Designing a minibinder against an SRPBCC family protein from Alphaproteobacteria

Target sequence: MNKYGEVLEDGSLYFVRELPGDIERAWAWIAEGEKRAQWLCGGGDVQRAGETIKFEFQHKNLTPHEETIPEKYKEMDNGVSFDVDVTACEPPHRLVIWWPSPEGSNEIEFRLSEQNGKVKLELIQRGEIPAEHFLGSCAGWHTHLDIMADKMSGETPKPFWSTHEAFFQEYKARIKDHLASLK

Starting binder: MRKLTKKEKKLIREAIREARANGLDVDLDDIIGYYFKGDAVILAIDKDGDIKTITYKKKRRRR

The predicted pose of the binder on its target:
């Protein structure tokens, strides 16, 4: 299973993970604010389409490691909070939220399925990611999803910001390699 | 990353060429993101931590 984000034909950013336990557990880790806070963000529980719920991000709570936040992300140091709209909620298989972004790429879809006796999570951020946010989106989702899988497996995740920066450089190298044919 | 079409590759090359013609010191290796909208491409360029966005749209013309 390729853990790296891929860009689909329509420009959407796609990730996939295999998760331990059953699909109802995986659903709880997306829908319940307390469980979701362990890998992504706290705030409201997702119960039904049509709701507006608060997402509350506090990156220092995601791992047991103390880190200095990189300068380019310093505005997030005390947490970030915003409202999202739940546009679809089909437990235990599908959650779609509308993420506020004035530049587009607003729709985030989580899909859960059972495949070969295992739980598969697909994350799709629909529409082309604004160019200045692309590497950050790749590194961010990759790091958050790794933390999710680690914590659900009883493993200690790596430090958030150092891991995020390492993936940022890996994705940057992948863009460079991808564009090499244009030289 | 998805495979770029010939049209998309051409747009990126043209965007860099135009940026250089306008005095921007930019190279393909400086690209940290891109996306396409119709006949346009938007590039994010990182030059030593100085991030800029370039928008390039090809004018329609007969060849």
């Amino acid at each position: 299973m390729n853990k790296y984000g891929e860009v689909l034909e329509d420009g959407s950013l796609y990730f996939v993970r295999e998760l331990p336990g059953d699909i109802e557990r995986a659903w709880a880790w997306i829908a319940e604010g307390e469980k979701r806070a362990q890998w992504l963000c706290g705030g409201g529980d997702v119960q039904r389409a049509g709701e507006t719920i608060k997402f509350e991000f506090q990156h220092k709570n995601l791992t047991p490691h103390e880190e200095t936040i990189p300068e380019k992300y310093k505005e997030m140091d005390n947490g970030v909070s915003f409202d999202v709209d739940v546009t679809a909620c089909e437990p235990p298989h599908r959650l779609v939220i509308w993420w506020p972004s004035p530049e587009g790429s607003n729709e985030i879809e989580f899909r859960l399925s059972e495949q070969n006796g295992k739980v598969k999570l697909e994350l799709i951020q629909r529409g082309e990611i604004p160019a200045e946010h692309f590497l950050g989106s790749c590194a961010g989702w990759h790091t958050h999803l790794d933390i999710m899988a680690d914590k659900m497996s009883g493993e200690t995740p790596k430090p958030f910001w150092s891991t995020h920066e390492a993936f940022f450089q890996e994705y940057k190298a992948r863009i460079k390699d991808h564009l090499a044919s244009l030289k | 990353m998805r495979k770029l079409t010939k049209k998309e590759k051409k747009l990126i090359r043209e965007a860099i060429r135009e940026a250089r013609a306008n005095g921007l010191d930019v190279d393909l290796d400086d690209i940290i993101g891109y996306y396409f909208k119709g006949d346009a491409v938007i590039l994010a360029i990182d030059k030593d931590g100085d991030i800029k966005t370039i928008t390039y749209k090809k004018k329609r013309r007969r060849r």

All structures and outcomes described here were predicted by a model, and none was measured experimentally.

Step 1. The binder's loop change D29→F had a strongly negative predicted effect and was dropped. D29 had rested against target K176 and formed a salt bridge with K183. The variant could not be placed reliably on the target, probably because an uncharged ring suited these lysines poorly.

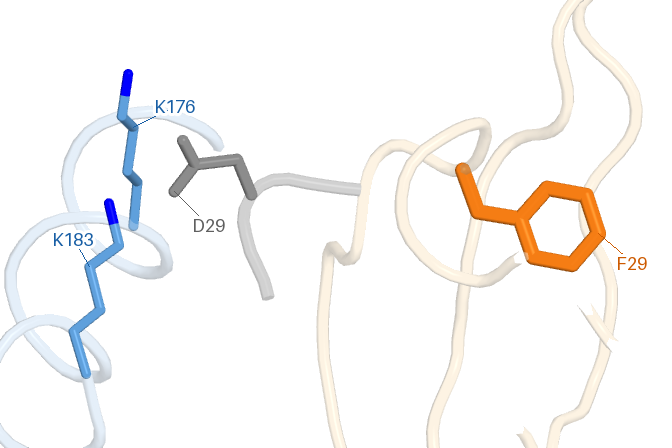
D29→F overlaid on the earlier pose near target K176 and K183, with the old side chain gray, the new one orange and target residues blue. These views use one predicted model apiece and draw its polar contacts as dashes; the text counts only contacts that most of the models share.

Step 2. R2→K, K3→Y and F36→Y were tried together, with a strongly negative predicted effect. Binder R2 had contacted target E9 and hydrogen-bonded through its backbone to H178, while K3 and F36 only grazed target H178 and E128, respectively. No dependable complex emerged, and the harm could not be assigned to one change.

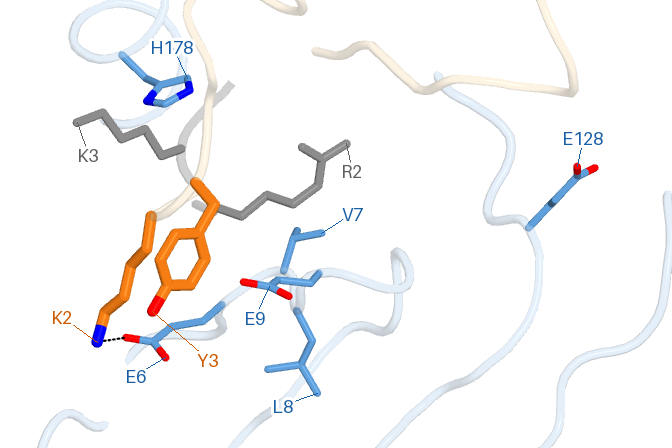
R2→K and K3→Y near target E6, V7, L8, E9, E128 and H178.

Step 3. For L28→Q, the predicted effect was negative. This binder loop leucine had lain against target L182 and K183, and with glutamine the binding position became uncertain. A polar amide was probably a poor partner for the leucine and the lysine's hydrocarbon stem.

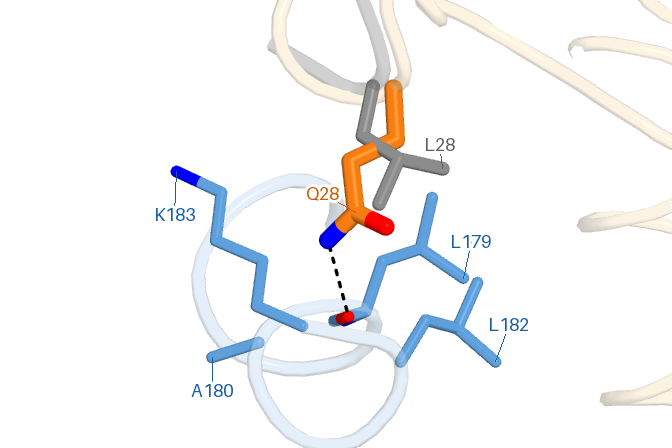
L28→Q near target L179, L182 and K183.

Step 4. Pairing L28→W with I32→L gave a negative predicted effect. Binder L28 had met target L182 and K183, and I32, in the first strand, had met L135 and K172. Both replacements were hydrophobic, yet no reliable pose was found, suggesting that size or shape mattered at one or both sites.

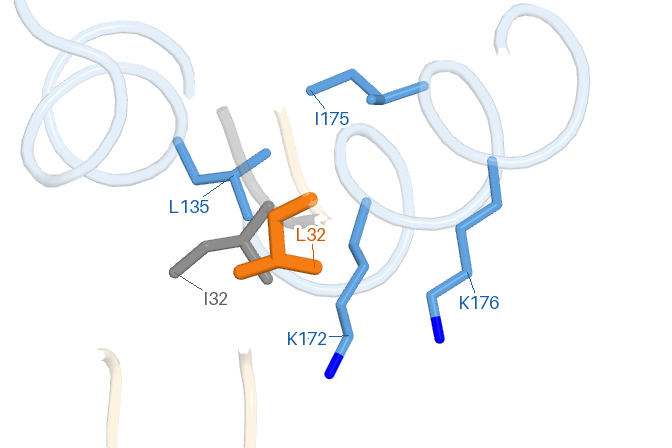
I32→L near target L135, K172, I175 and K176.

Step 5. The predicted effect of L4→M was neutral. This binder loop position exchanged contact with target H178 for L179, while binder R2 reached target L8 and K37 reached E128. The rearrangement brought no clear advantage, so the starting sequence remained the working design.

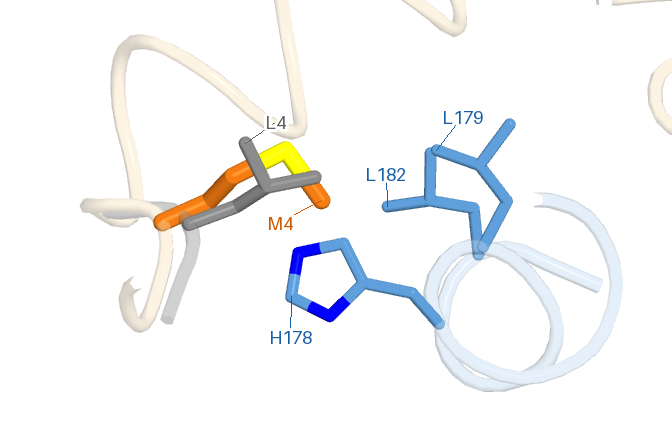
L4→M near target H178, L179 and L182.

Step 6. With R13→A and F36→I, the predicted effect was strongly negative. R13, in the binder's first helix, had leaned on target L182 and hydrogen-bonded to its backbone, whereas F36 only brushed target E128. The variant had no trustworthy pose. Alanine's short reach might explain this, but the strand change could also have contributed.

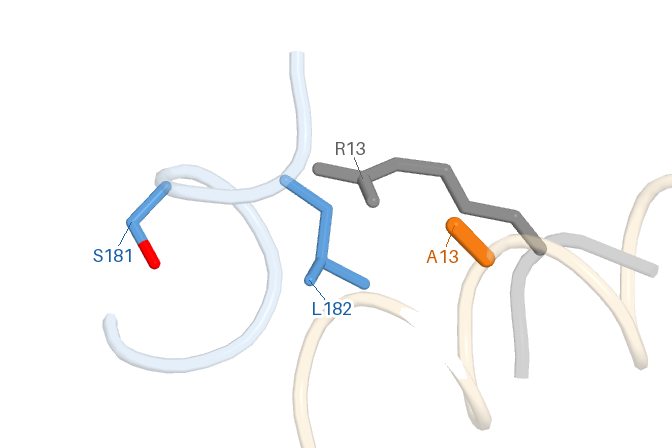
R13→A near target S181 and L182.

Step 7. Y35→S had a positive predicted effect and entered the working design. The tyrosine, in the binder's first strand, had spread over target E128, P130 and A131. Serine retained the E128 contact, and binder T53 now met target E132. Removing the ring may have let the binder settle more comfortably against this target loop.

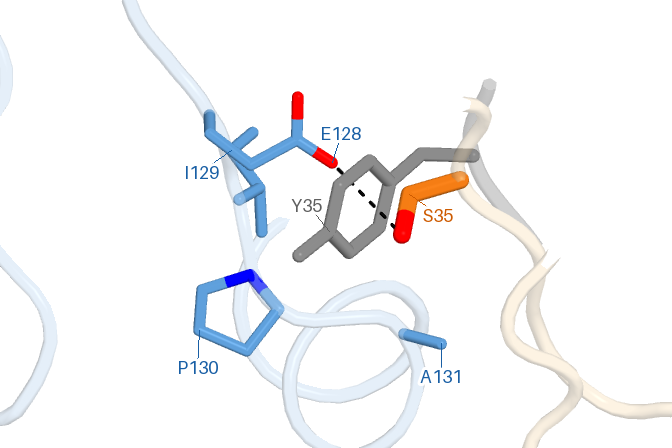
Y35→S near target E128, I129, P130 and A131.

Step 8. For L28→V with I42→E, the predicted effect was positive, and both were kept. Binder V28 still met target L182 and K183 and added L179. In the second strand, E42 turned a faint contact with target A131 into close packing and a hydrogen bond to its backbone. Either the compact hydrophobe or the new acceptor could have helped. Elsewhere, binder D29 lay closer against target K183, T53 switched from packing to hydrogen bonding with target E132, and R13 lost its hydrogen bond to target L182.

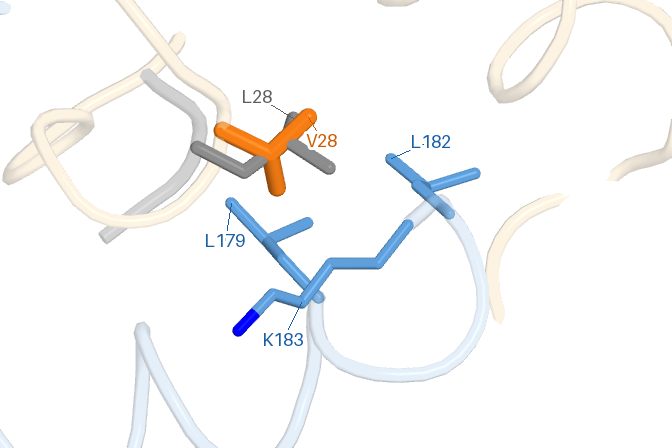
L28→V near target L179, L182 and K183.

Step 9. I32→M produced a strongly negative predicted effect and was discarded. Binder I32 had fitted against target L135 and K172, but the methionine variant could not be positioned with confidence. A longer, flexible chain probably lacked the shape of isoleucine, whose branching near the backbone also favors strands.

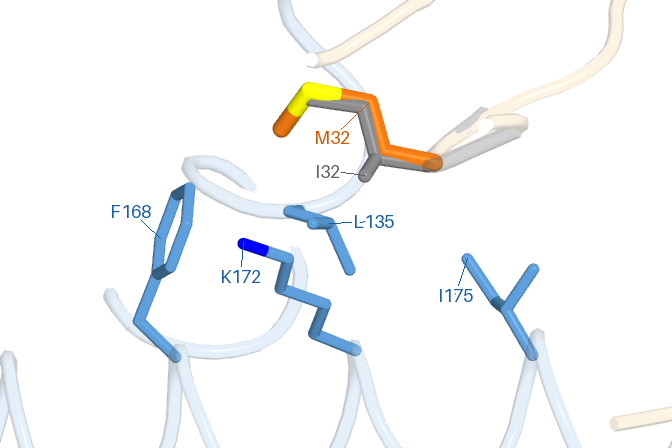
I32→M overlaid on the earlier pose near target L135, F168, K172 and I175.

Step 10. Combining I32→V and G33→H had a negative predicted effect. Binder V32 preserved the contacts with target L135 and K172, and H33 pressed against A131 and F134, where glycine had only skimmed A131 and I175. Binder Y34 gained a hydrogen bond to target H178, but M1 lost its hold on target E6 and F134 while gaining R174, and R2 left target V7. Histidine may have displaced the binder's N-terminus, though the smaller valine could also have been responsible.

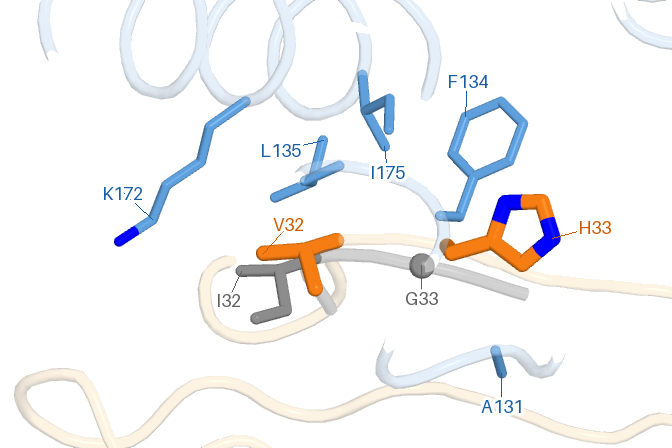
I32→V and G33→H near target A131, F134, L135, K172 and I175.

Step 11. The predicted effect of D46→E was positive, and it joined the working design. Both acids, in the binder's second strand, formed a salt bridge with target K172. The contacts did not explain the gain, though glutamate's extra methylene may have allowed a more relaxed geometry.

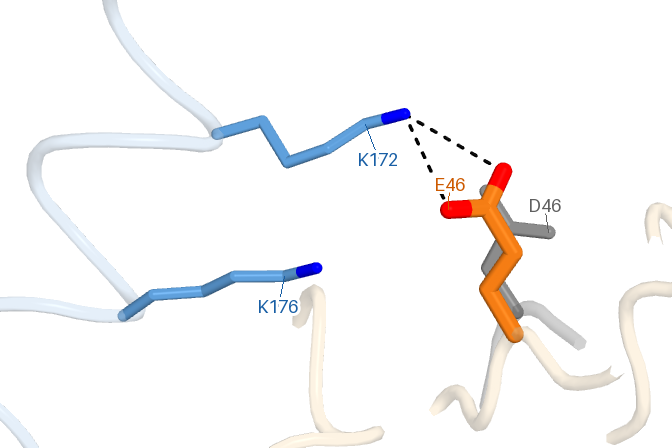
D46→E near target K172 and K176.

Step 12. Together, M1→Y and G33→A had a strongly negative predicted effect. Binder Y1 kept methionine's contacts with target F134, I175 and H178 and added V7, but lost the backbone hydrogen bond to E6. Binder A33 met target A131 and F134, and Y34 gained H178. Meanwhile binder R2, V28 and A44 lost contact with target V7, L179 and E132, respectively. These scattered losses suggested a shifted fit but did not clearly explain so large a decline.

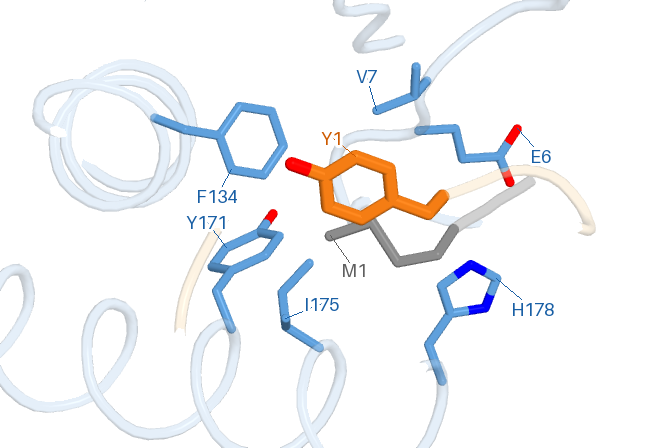
M1→Y near target E6, V7, F134, Y171, I175 and H178.

Step 13. M1→Y, L24→Y and Y34→M gave a positive predicted effect, and all were carried forward. Binder Y1 again covered target V7, F134, I175 and H178 without the E6 hydrogen bond. M34 took over tyrosine's contacts with target I175 and L179, and loop position 24 had no lasting target contact before or after. Binder F36 gained a backbone hydrogen bond to target E128. Flexible methionine may have eased the strand's fit, but no change was tested alone.

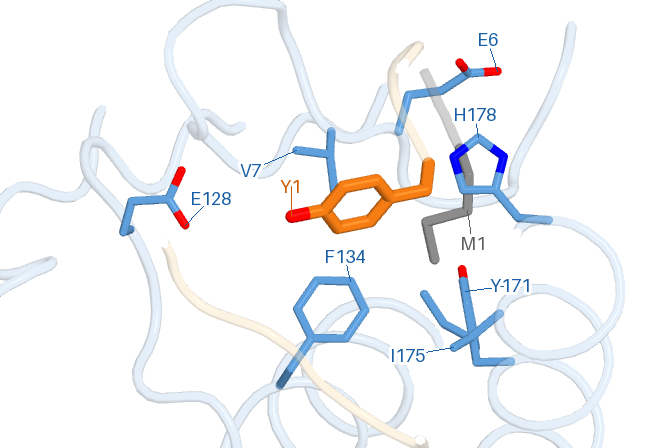
M1→Y near target E6, V7, E128, F134, I175 and H178.

Step 14. For I31→L, A44→G and E46→D, the predicted effect was strongly negative. Binder I31 had contacted target L179, A44 had contacted A131, and E46 had paired with K172. No reliable pose remained. Returning to aspartate undid the gain of step 11, but altered packing at 31 or a strand loosened by glycine could also have mattered.

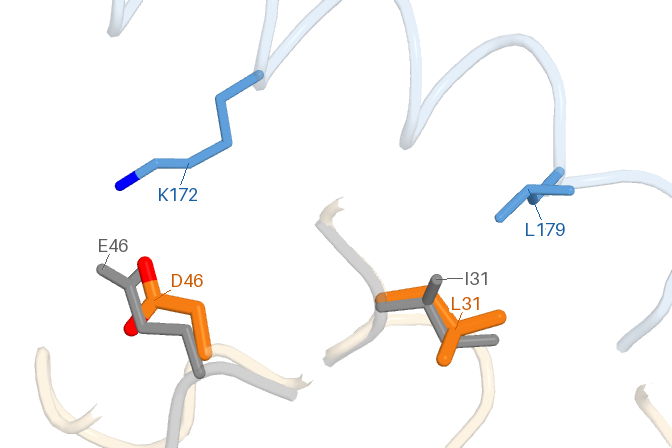
I31→L and E46→D overlaid on the earlier pose near target K172 and L179.

Step 15. K9→Q, A19→M and G33→A had a positive predicted effect and were adopted. In the binder's first helix, Q9 touched target L182 as lysine had, and position 19 still made no consistent target contact. Binder A33 rested against target A131 and F134, where glycine had only grazed A131. Binder Y1 gained a backbone hydrogen bond to target E6, while T53 lost its bond to target E132. Y1 and A33 had fared badly together in step 12, so their value appeared to depend on the surrounding sequence.

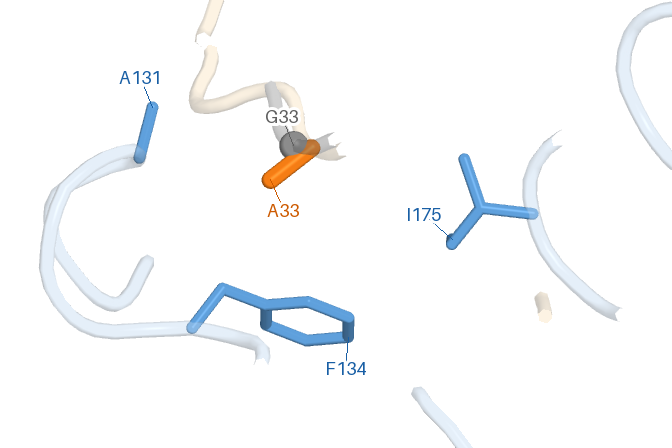
G33→A near target A131, F134 and I175.

Step 16. The predicted effect of K3→A, E42→A and A44→E was neutral, leaving the working design unchanged. Binder A3 brushed target H178. A42 gave up glutamate's hydrogen bond and most of its contact with target A131, while E44 lay against A131 and E132. Binder S35 gained contact with target E128 and moved its hydrogen bond from the backbone of I129 to that of A131, and Y1 lost its bond to target E6. Gains and losses apparently canceled.

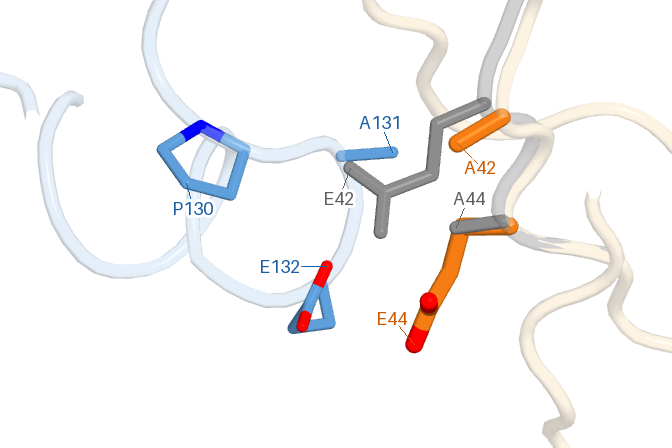
A44→E and E42→A near target P130, A131 and E132.

The best design overall came from step 15, with a confidently modelled interface and a strongly positive predicted effect relative to the start. It carried M1→Y, K9→Q, A19→M, L24→Y, L28→V, G33→A, Y34→M, Y35→S, I42→E and D46→E.

Final binder: YRKLTKKEQKLIREAIREMRANGYDVDVDDIIAMSFKGDAVELAIEKDGDIKTITYKKKRRRR

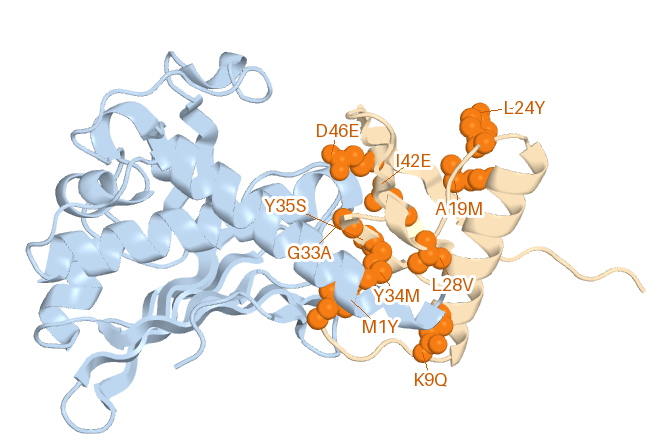
The whole final complex, with the target pale blue, the binder pale orange and side chains that differ from the start as orange spheres.

The predictions favored a well-fitted hydrophobic center. Binder I12, V28, I31 and M34 covered the target's helical patch of I175, L179 and L182, with Q9 and R13 also against L182. Binder I32 met target L135 and K172, and small A33 met A131 and F134. At the N-terminus, binder Y1 lay against target V7, F134, I175 and H178, while R2 paired its backbone with target V7 and formed a salt bridge with E128.

Around this center, the predictions favored acids facing the target's lysines: binder D29 for K183, and glutamate over aspartate at 46 for K172. Hydrogen-bonding side chains suited the target's backbone, with small binder S35 at I129 and E42 at A131.

The clearest things to avoid in the binder were phenylalanine at 29, glutamine at 28 and methionine at 32. Tryptophan at 28, histidine at 33 and replacements of R2, R13, I31 or F36 were disfavored only in combinations, so their individual costs remained uncertain.